Substitutions in a nanobody directed at ribonuclease P protein

The target, the protein component of ribonuclease P from Betaproteobacteria: MLKTDEFSSVFSLRQQRSNVFFQVYVRPNGLDHPRVGLVVGKKVAKRAVRRNYIKRCVREWFRLNQQQLGGVDYVVRAKLAFTRAQRDEAVTALSALFAKLARCHASSSS

The starting nanobody: QVQLQESGGGLVQAGGSLRLSCAASGSTDDIYVMGWYRQAPGKEREFVAGIDFFDDIAYADSVKGRFTISRDNDTVYLQMNSLKPEDTAVYYCAAEEFGPDDDDGGIIYWGQGTQVTVSS

Co-folded model of the target and the binder:
């Protein structure tokens, strides 16, 4: 469904899913491997050490799950900062988004 | 909350070159693509070139091979070589944010435009 304007018709960054912690965009990339971009803005976490913690948690998730990811670009935007106490909740939320995105890809081929 | 400042336009003879710059400032964390559009008198604005978050680049067919887009942090450049009178237009820098939840598109910010005139 095309709701988009100028650049989105050219760069195909259309599919996304989100929850309270993350928003994830996807597009096929035509490569034999994934590419991952991480966006943690200053509005989400003022201090760089907090932003870097969030990025490291997401990178670790991708490292552990990369065989599931294939030739797709992912951009993961943090929406809400989290501490160590909330880490498992945030990682579970990330996993749920990817499971939902995987079903969207699979349904197009079924 | 994104501001785009263009520079580098002007008058040039056919076959010449110009380099446009666009500096983004403000809340730039959520920009996923920057690029250039142009609008000639009496015509609709058309895509020229864009560069996205992963540095993937796209060009309009009419400029491919003559124009080169590049990026350094929040500044985007358009090197325009082998200019033709048909390239005469107001060139606009544009930046698009990642969209809000449950939407494919985001806010697009536009520069004020810079005139490029190519004399024959």
């Amino acid at each position: 469904m095309l709701k988009t304007d100028e650049f989105s018709s050219v760069f195909s960054l259309r599919q996304q899913r989100s929850n309270v912690f993350f928003q994830v965009y996807v597009r096929p990339n035509g490569l034999d491997h994934p590419r991952v971009g991480l966006v943690v803005g200053k509005k989400v976490a003022k201090r760089a050490v907090r932003r870097n913690y969030i990025k490291r948690c997401v990178r670790e998730w991708f490292r552990l799950n990369q065989q599931q990811l294939g030739g797709v670009d992912y951009v993961v935007r943090a929406k809400l900062a989290f501490t160590r106490a909330q880490r498992d909740e945030a990682v579970t939320a990330l996993s749920a988004l990817f499971a939902k995105l995987a079903r969207c890809h699979a349904s197009s081929s079924s | 909350q994104v501001q785009l400042q263009e520079s580098g336009g002007g008058l040039v003879q056919a076959g010449g070159s110009l380099r446009l710059s666009c500096a983004a400032s403000g809340s730039t964390d959520d920009i996923y693509v920057m690029g250039w559009y142009r609008q000639a008198p009496g015509k609709e604005r058309e895509f020229v070139a864009g560069i996205d978050f992963f540095d993937d680049i796209a060009y309009a067919d009419s400029v491919k091979g003559r124009f080169t887009i590049s990026r350094d942090n929040d500044t985007v450049y358009l090197q325009m070589n082998s200019l033709k009178p048909e390239d005469t237009a107001v060139y606009y820098c544009a930046a698009e944010e990642f969209g809000p939840d449950d939407d494919d598109g985001g806010i697009i910010y536009w520069g004020q435009g810079t005139q490029v005139t190519v004399s024959s």

The site spanned target helix residues F7, V10 and their neighbors, a sheet including Y25, G37, V39 and V75, and adjoining loops. Its hydrophobic surfaces lay among basic residues such as R14, R27, R35, K43, R77 and K79. Both chains are numbered sequentially, without an antibody numbering scheme. All structures and binding effects described here were inferred by computation, and none was observed experimentally.

The first candidate, S27F+F54L, ranked lower than the starting design in predicted binding. Binder S27 in CDR1 had only grazed target K43, while F54 in CDR2 had rested against target R35, V36, G37, D73 and V75. Leucine may have covered that surface less well than a flat ring, but the candidate could not be placed reliably and the two effects were inseparable.

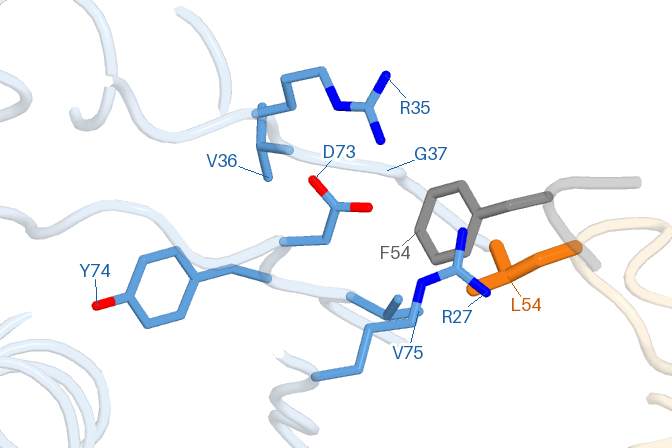
F54L near target R35, G37, D73 and V75, with the old side chain gray, the new one orange and target residues blue. Dashes in these pictures mark polar contacts in a single prediction; the text goes by what most predictions agree on, which may be fewer bonds.

With D29G+G50A, computed binding went down. Binder D29 in CDR1 had lain against target G41 and hydrogen-bonded to the K42 backbone, and G50 in CDR2 had sat at the edge of target F7 and F11. Losing the aspartate or crowding the aromatics could each have mattered, though no dependable pose emerged.

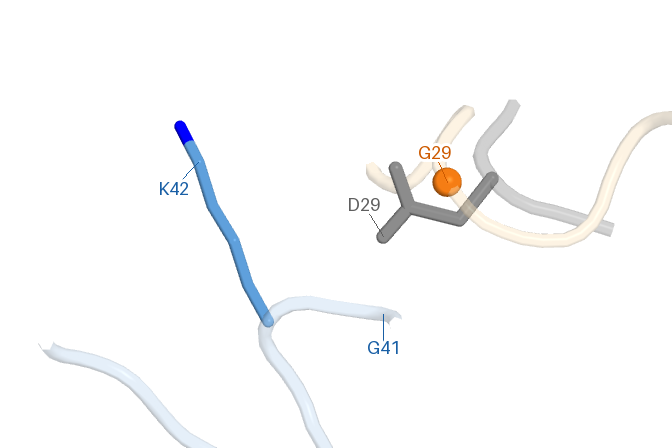
D29G beside target G41 and K42.

D29L+D56P came out behind in the prediction. Binder D56 in CDR2 had formed salt bridges with target R27 and R35, despite lying near the like-charged D73. The pair removed acidic groups facing a basic surface, and proline may also have strained the loop. The binding geometry was left uncertain.

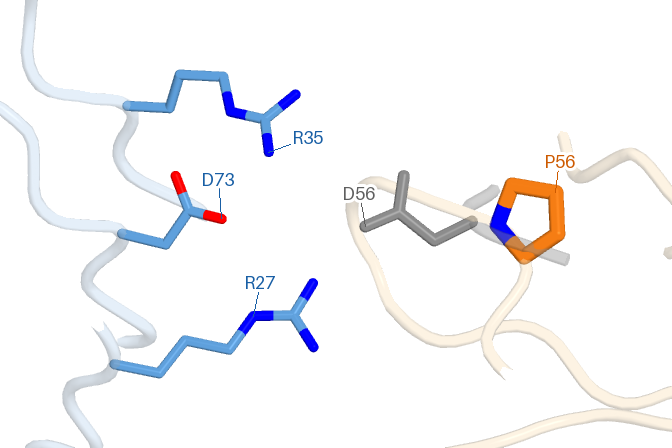
D56P with target R27, R35 and D73.

Y32R+G50Y was predicted to weaken binding. Binder Y32 in CDR1 had leaned on target L13. Arginine brought positive charge toward an already basic site, and tyrosine added considerable bulk near target F7 and F11. Either was a plausible cause, and there was no trustworthy complex to inspect.

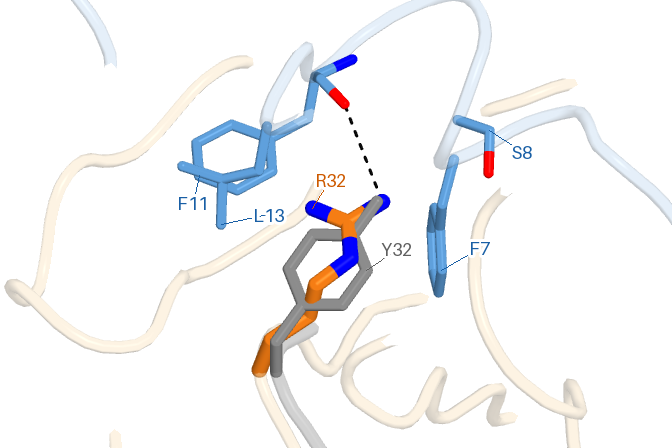
Y32R near target F7, F11 and L13.

V33S was predicted to be deleterious. The CDR1 valine had nestled against target F7 and F11. Although the serine variant had no clear pose, a small polar side chain probably offered these rings too little hydrophobic surface.

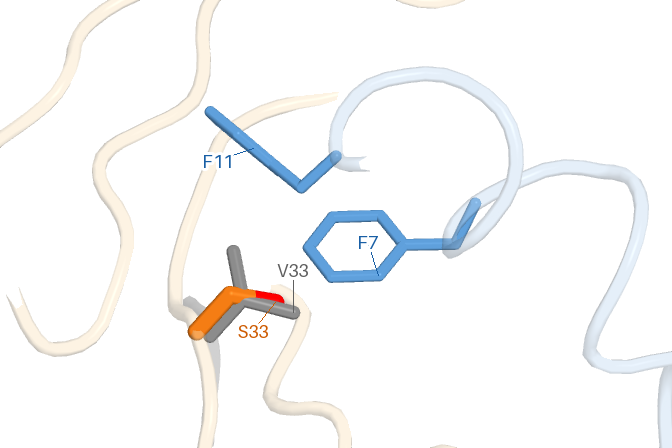
V33S against target F7 and F11.

For D30G+D104S, computed binding fell sharply. Binder D30 in CDR1 had made salt bridges with target K43 and R77, and D104 in CDR3 had contacted target R14. Weaker charge complementarity was a reasonable inference, but the pose was unresolved and neither substitution could be singled out.

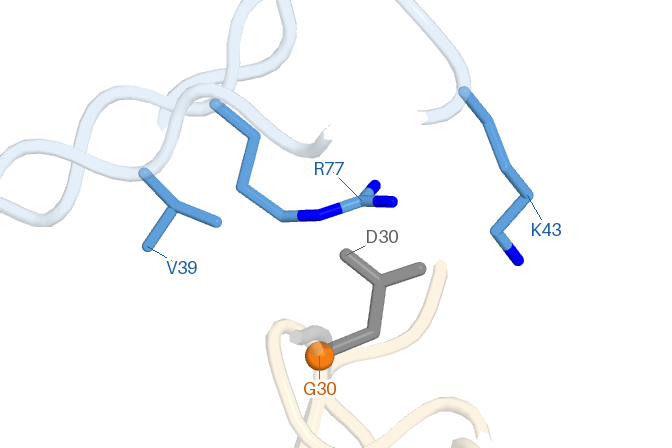
D30G, laid onto the earlier design's pose, with target V39, K43 and R77.

D52E was predicted to be neutral. The CDR2 glutamate kept the aspartate's contact with target F11 and its salt bridge to R27, so the longer acid seemed to serve equally well. Elsewhere, binder D56 settled against target R27, while binder Y32 and F98 lost touch with target L13. The substitution was not carried forward.

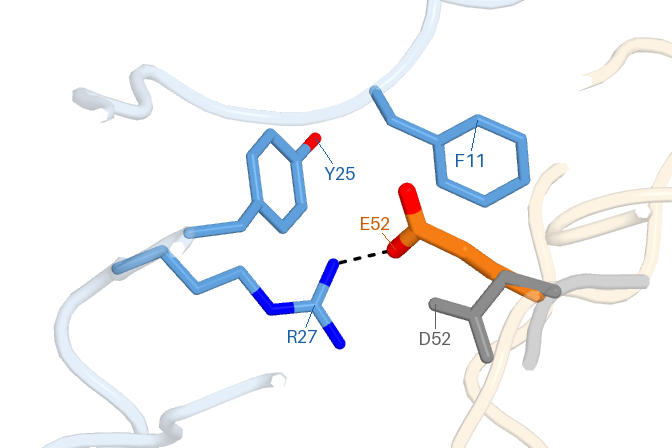
D52E with target F11, Y25 and R27.

S27Q+F53H ranked lower in the prediction. Binder F53 in CDR2 had covered target G37, V39 and V75, a nonpolar patch likely to suit phenylalanine better than the smaller, more polar histidine. With no reliable pose, a contribution from the glutamine could not be excluded.

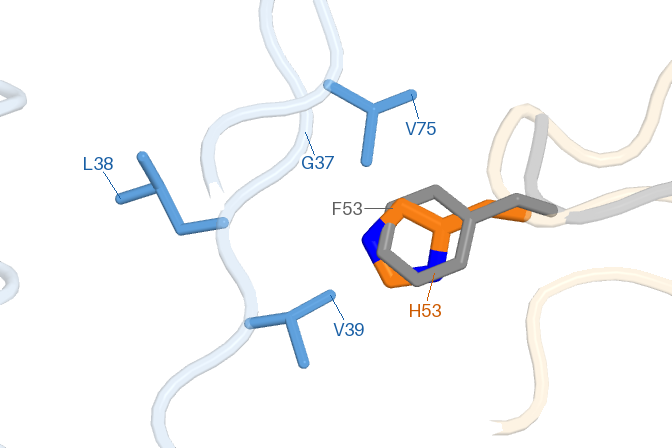
F53H over target G37, V39 and V75.

G99P+P100G came out ahead in the prediction and became the running best. In CDR3, G99 had made backbone hydrogen bonds to target Q23 and Y25, while P100 had only brushed Q16 and Q23. Now P99 kept the bond to Y25 and also packed against it, and the G100 backbone bonded to Q23. Binder Y32 gained packing on target F11 and hydrogen bonds to its backbone and to R27. Moving the proline plausibly put a rigid ring beside the target tyrosine while freeing the next residue to turn.

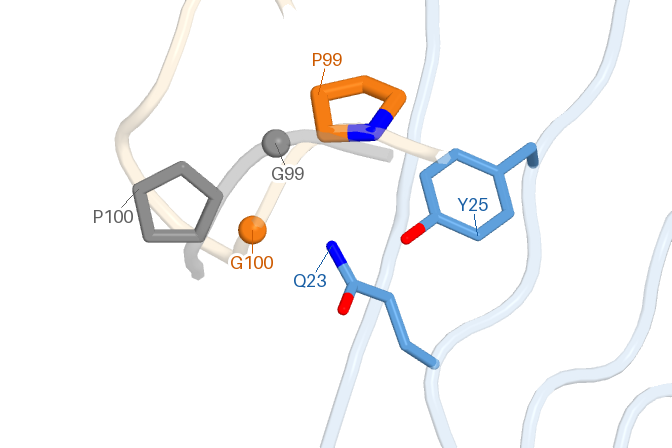
G99P and P100G with target Q23 and Y25.

On that new background, F53W+G100S was predicted to weaken binding. Binder W53 retained contact with target V39 but lost G37, and S100 made only glancing contacts in place of the hydrogen bond to target Q23. The links from binder D30 to target R77 and from binder Y32 to target R27 also disappeared. An oversized ring or a less flexible backbone could have been responsible.

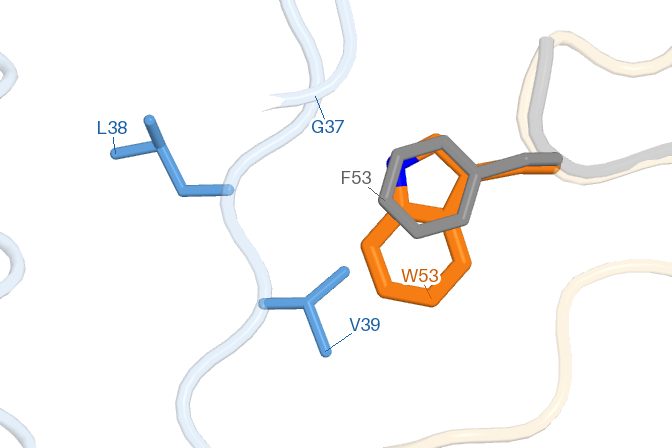
F53W near target G37, L38 and V39.

F54L, this time alone, sent computed binding steeply down. The binder's phenylalanine had spread across target R35 to G37, D73 and V75, whereas leucine merely skimmed R27 and D73. Binder Y32 also lost its contacts with target F11 and R27, and gains at binder F47, F53 and P99 did not compensate. A broad ring seemed necessary to cover the flat surface around the target glycine.

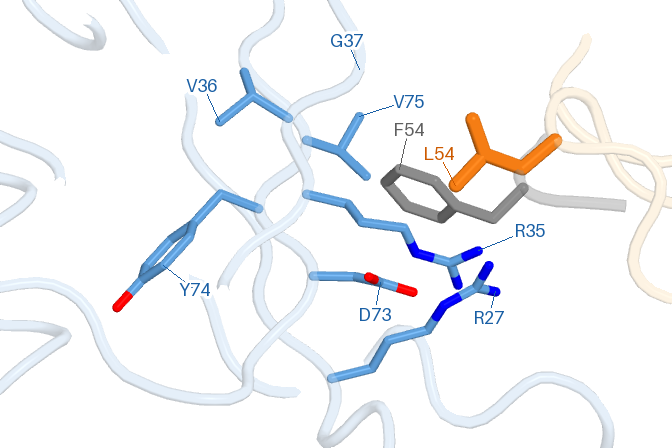
F54L with target R27, R35, G37, D73 and V75.

F98S ranked far lower in predicted binding. In the running best, this CDR3 phenylalanine had reached target L13, Y25, V39 and V75. Serine could hardly fill that largely hydrophobic space, which may explain why no convincing complex was obtained.

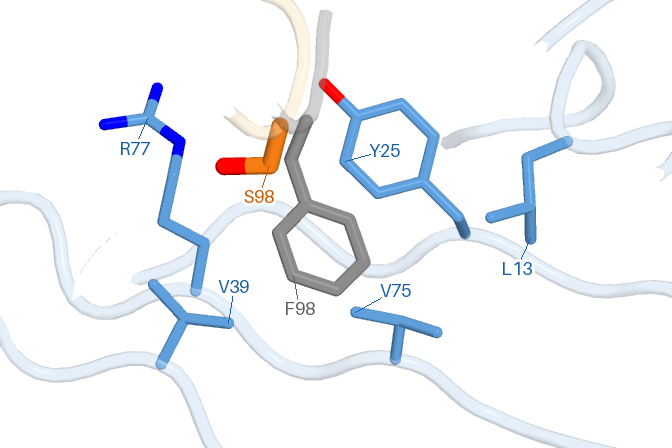
F98S among target L13, Y25, V39, V75 and R77.

V33I left computed binding about the same and was not kept. Isoleucine packed against target F7 and F11 as valine had, although binder D30 lost its salt bridge to target R77. The extra carbon appeared to fit without adding anything useful.

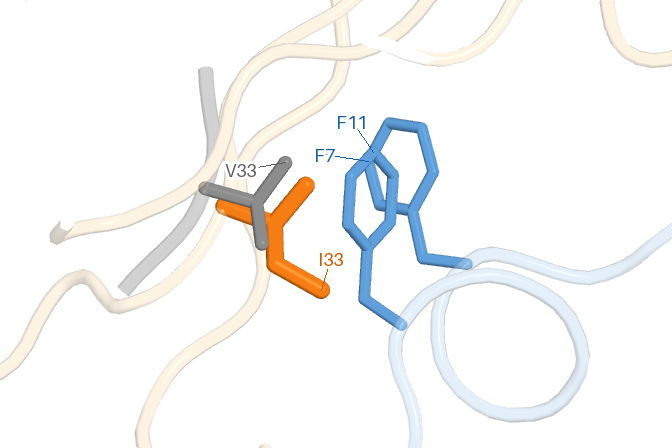
V33I against target F7 and F11.

With Y32D, computed binding went up, and this candidate became the running best. The binder gave up the tyrosine's contacts with target F11, L13 and R27 for a salt bridge from D32 to target R14. Binder D52 also paired with R14, and binder F47 and F53 gained packing on target V10 and V75, respectively. The salt bridges from binder D30 to target R77 and from binder D56 to target R27 were lost, as was binder F98's contact with target L13. Engaging the arginine with neighboring acids apparently outweighed these losses.

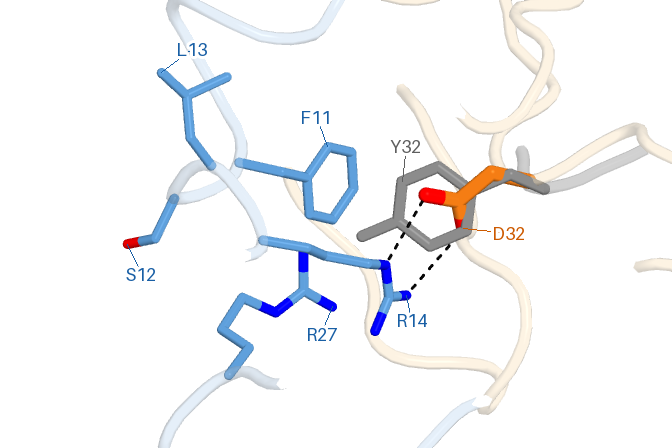
Y32D near target F11, L13, R14 and R27.

V33I, retried alongside D32, was again predicted to be neutral and was set aside. Contact with target F7 and F11 persisted, while binder D30 lost its salt bridge to target K43. Either branched hydrophobic residue seemed adequate here.

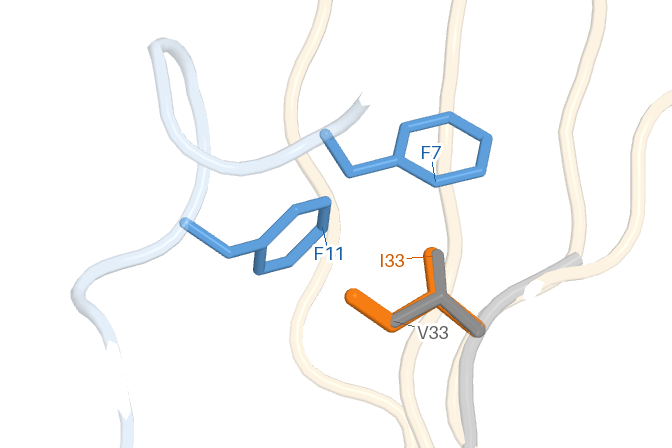
V33I with target F7 and F11.

F98Y was predicted to be strongly deleterious. Binder F98 had by now been lying against target R14, Y25 and V75. Tyrosine added only a hydroxyl, which might have been crowded or buried without a partner, but the pose was too uncertain to show this. Together with F98S, the result suggested a requirement for a fully nonpolar ring.

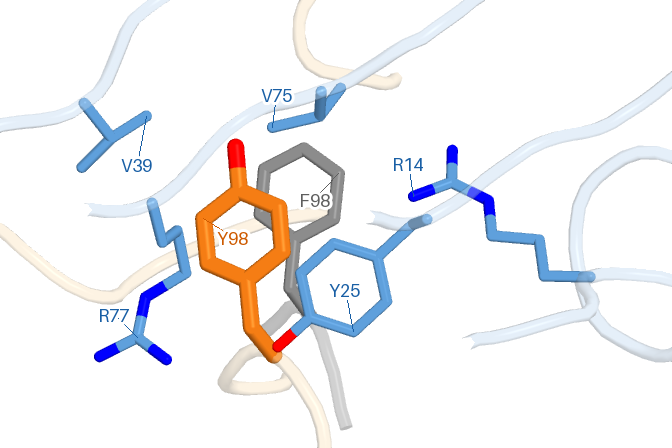
F98Y among target R14, Y25, V39, V75 and R77.

The reversion P99G came out far behind in the prediction. Glycine kept the backbone hydrogen bond to target Y25 but lost the packing against it, and binder D30 no longer paired with target K43. This isolated the proline's value in the running best, probably a combination of ring contact and loop rigidity.

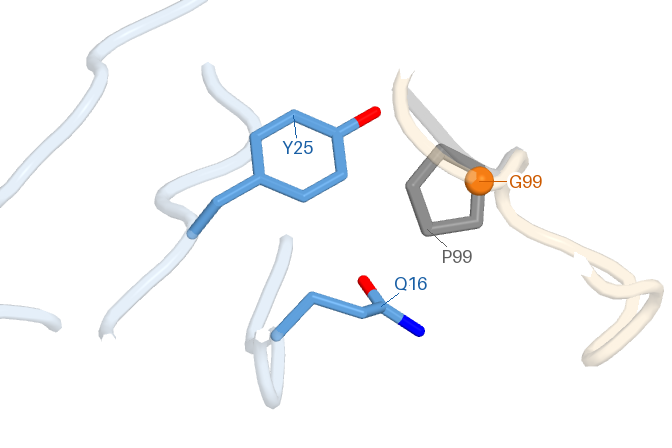
P99G beside target Q16 and Y25.

D32S was predicted to weaken binding. Serine found no lasting partner on the target, and binder D52 and F98 also lost their contacts with target R14. Binder D56 regained its salt bridge to target R27 and binder F98 reached target L13 and V39, without making up the difference. This supported the idea that the charge of D32, beyond its small size, helped hold R14.

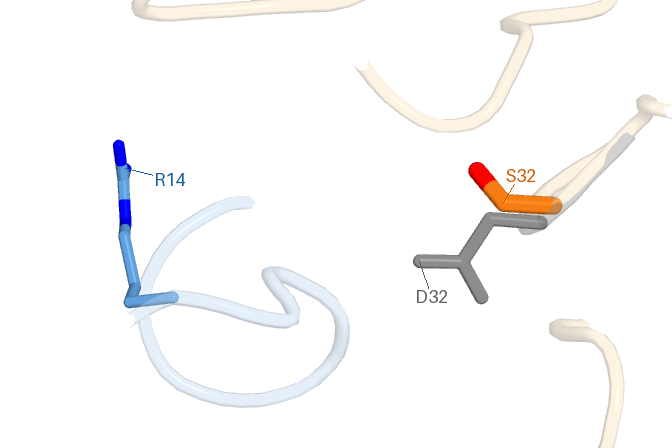
D32S beside target R14.

The best design overall carried Y32D+G99P+P100G. It ranked far higher than the start in predicted binding, with moderate confidence in its modelled interface.

Its sequence: QVQLQESGGGLVQAGGSLRLSCAASGSTDDIDVMGWYRQAPGKEREFVAGIDFFDDIAYADSVKGRFTISRDNDTVYLQMNSLKPEDTAVYYCAAEEFPGDDDDGGIIYWGQGTQVTVSS

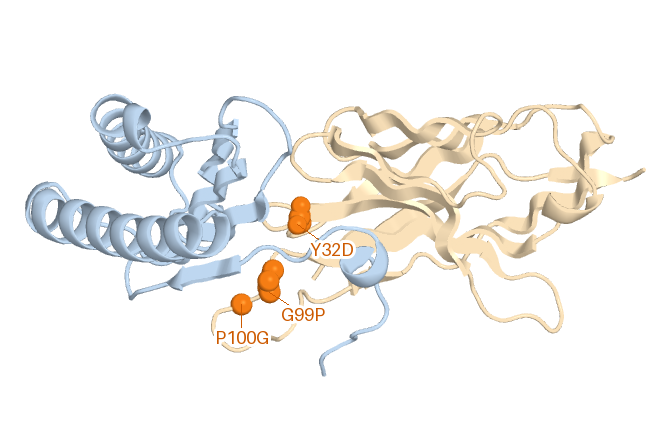
The final complex, with the target pale blue, the binder pale orange and the side chains that differ from the start as orange spheres.

Taken together, the predictions favored a binder that covered the target's sheet with phenylalanines: F54 over target G37 and its neighbors, and F98 against target Y25 and V75. F53 beside target V39 also looked worth keeping, although it was only changed in pairs. Binder position 33 suited valine or isoleucine against target F7 and F11. In CDR3, proline at 99 was favored against target Y25, followed by a glycine whose own contribution was never isolated.

Around this core, the predictions favored acids facing the target's basic residues, most clearly binder D32 at target R14. An acid at binder position 52 reached target R27, with glutamate tolerated on the starting background. Binder D30, D56 and D101 paired with target K43, R35 and K79, respectively, but were not tested individually. The changes to avoid, by these predictions, were leucine at binder position 54, serine or tyrosine at 98, glycine at 99, and serine at 32 or 33.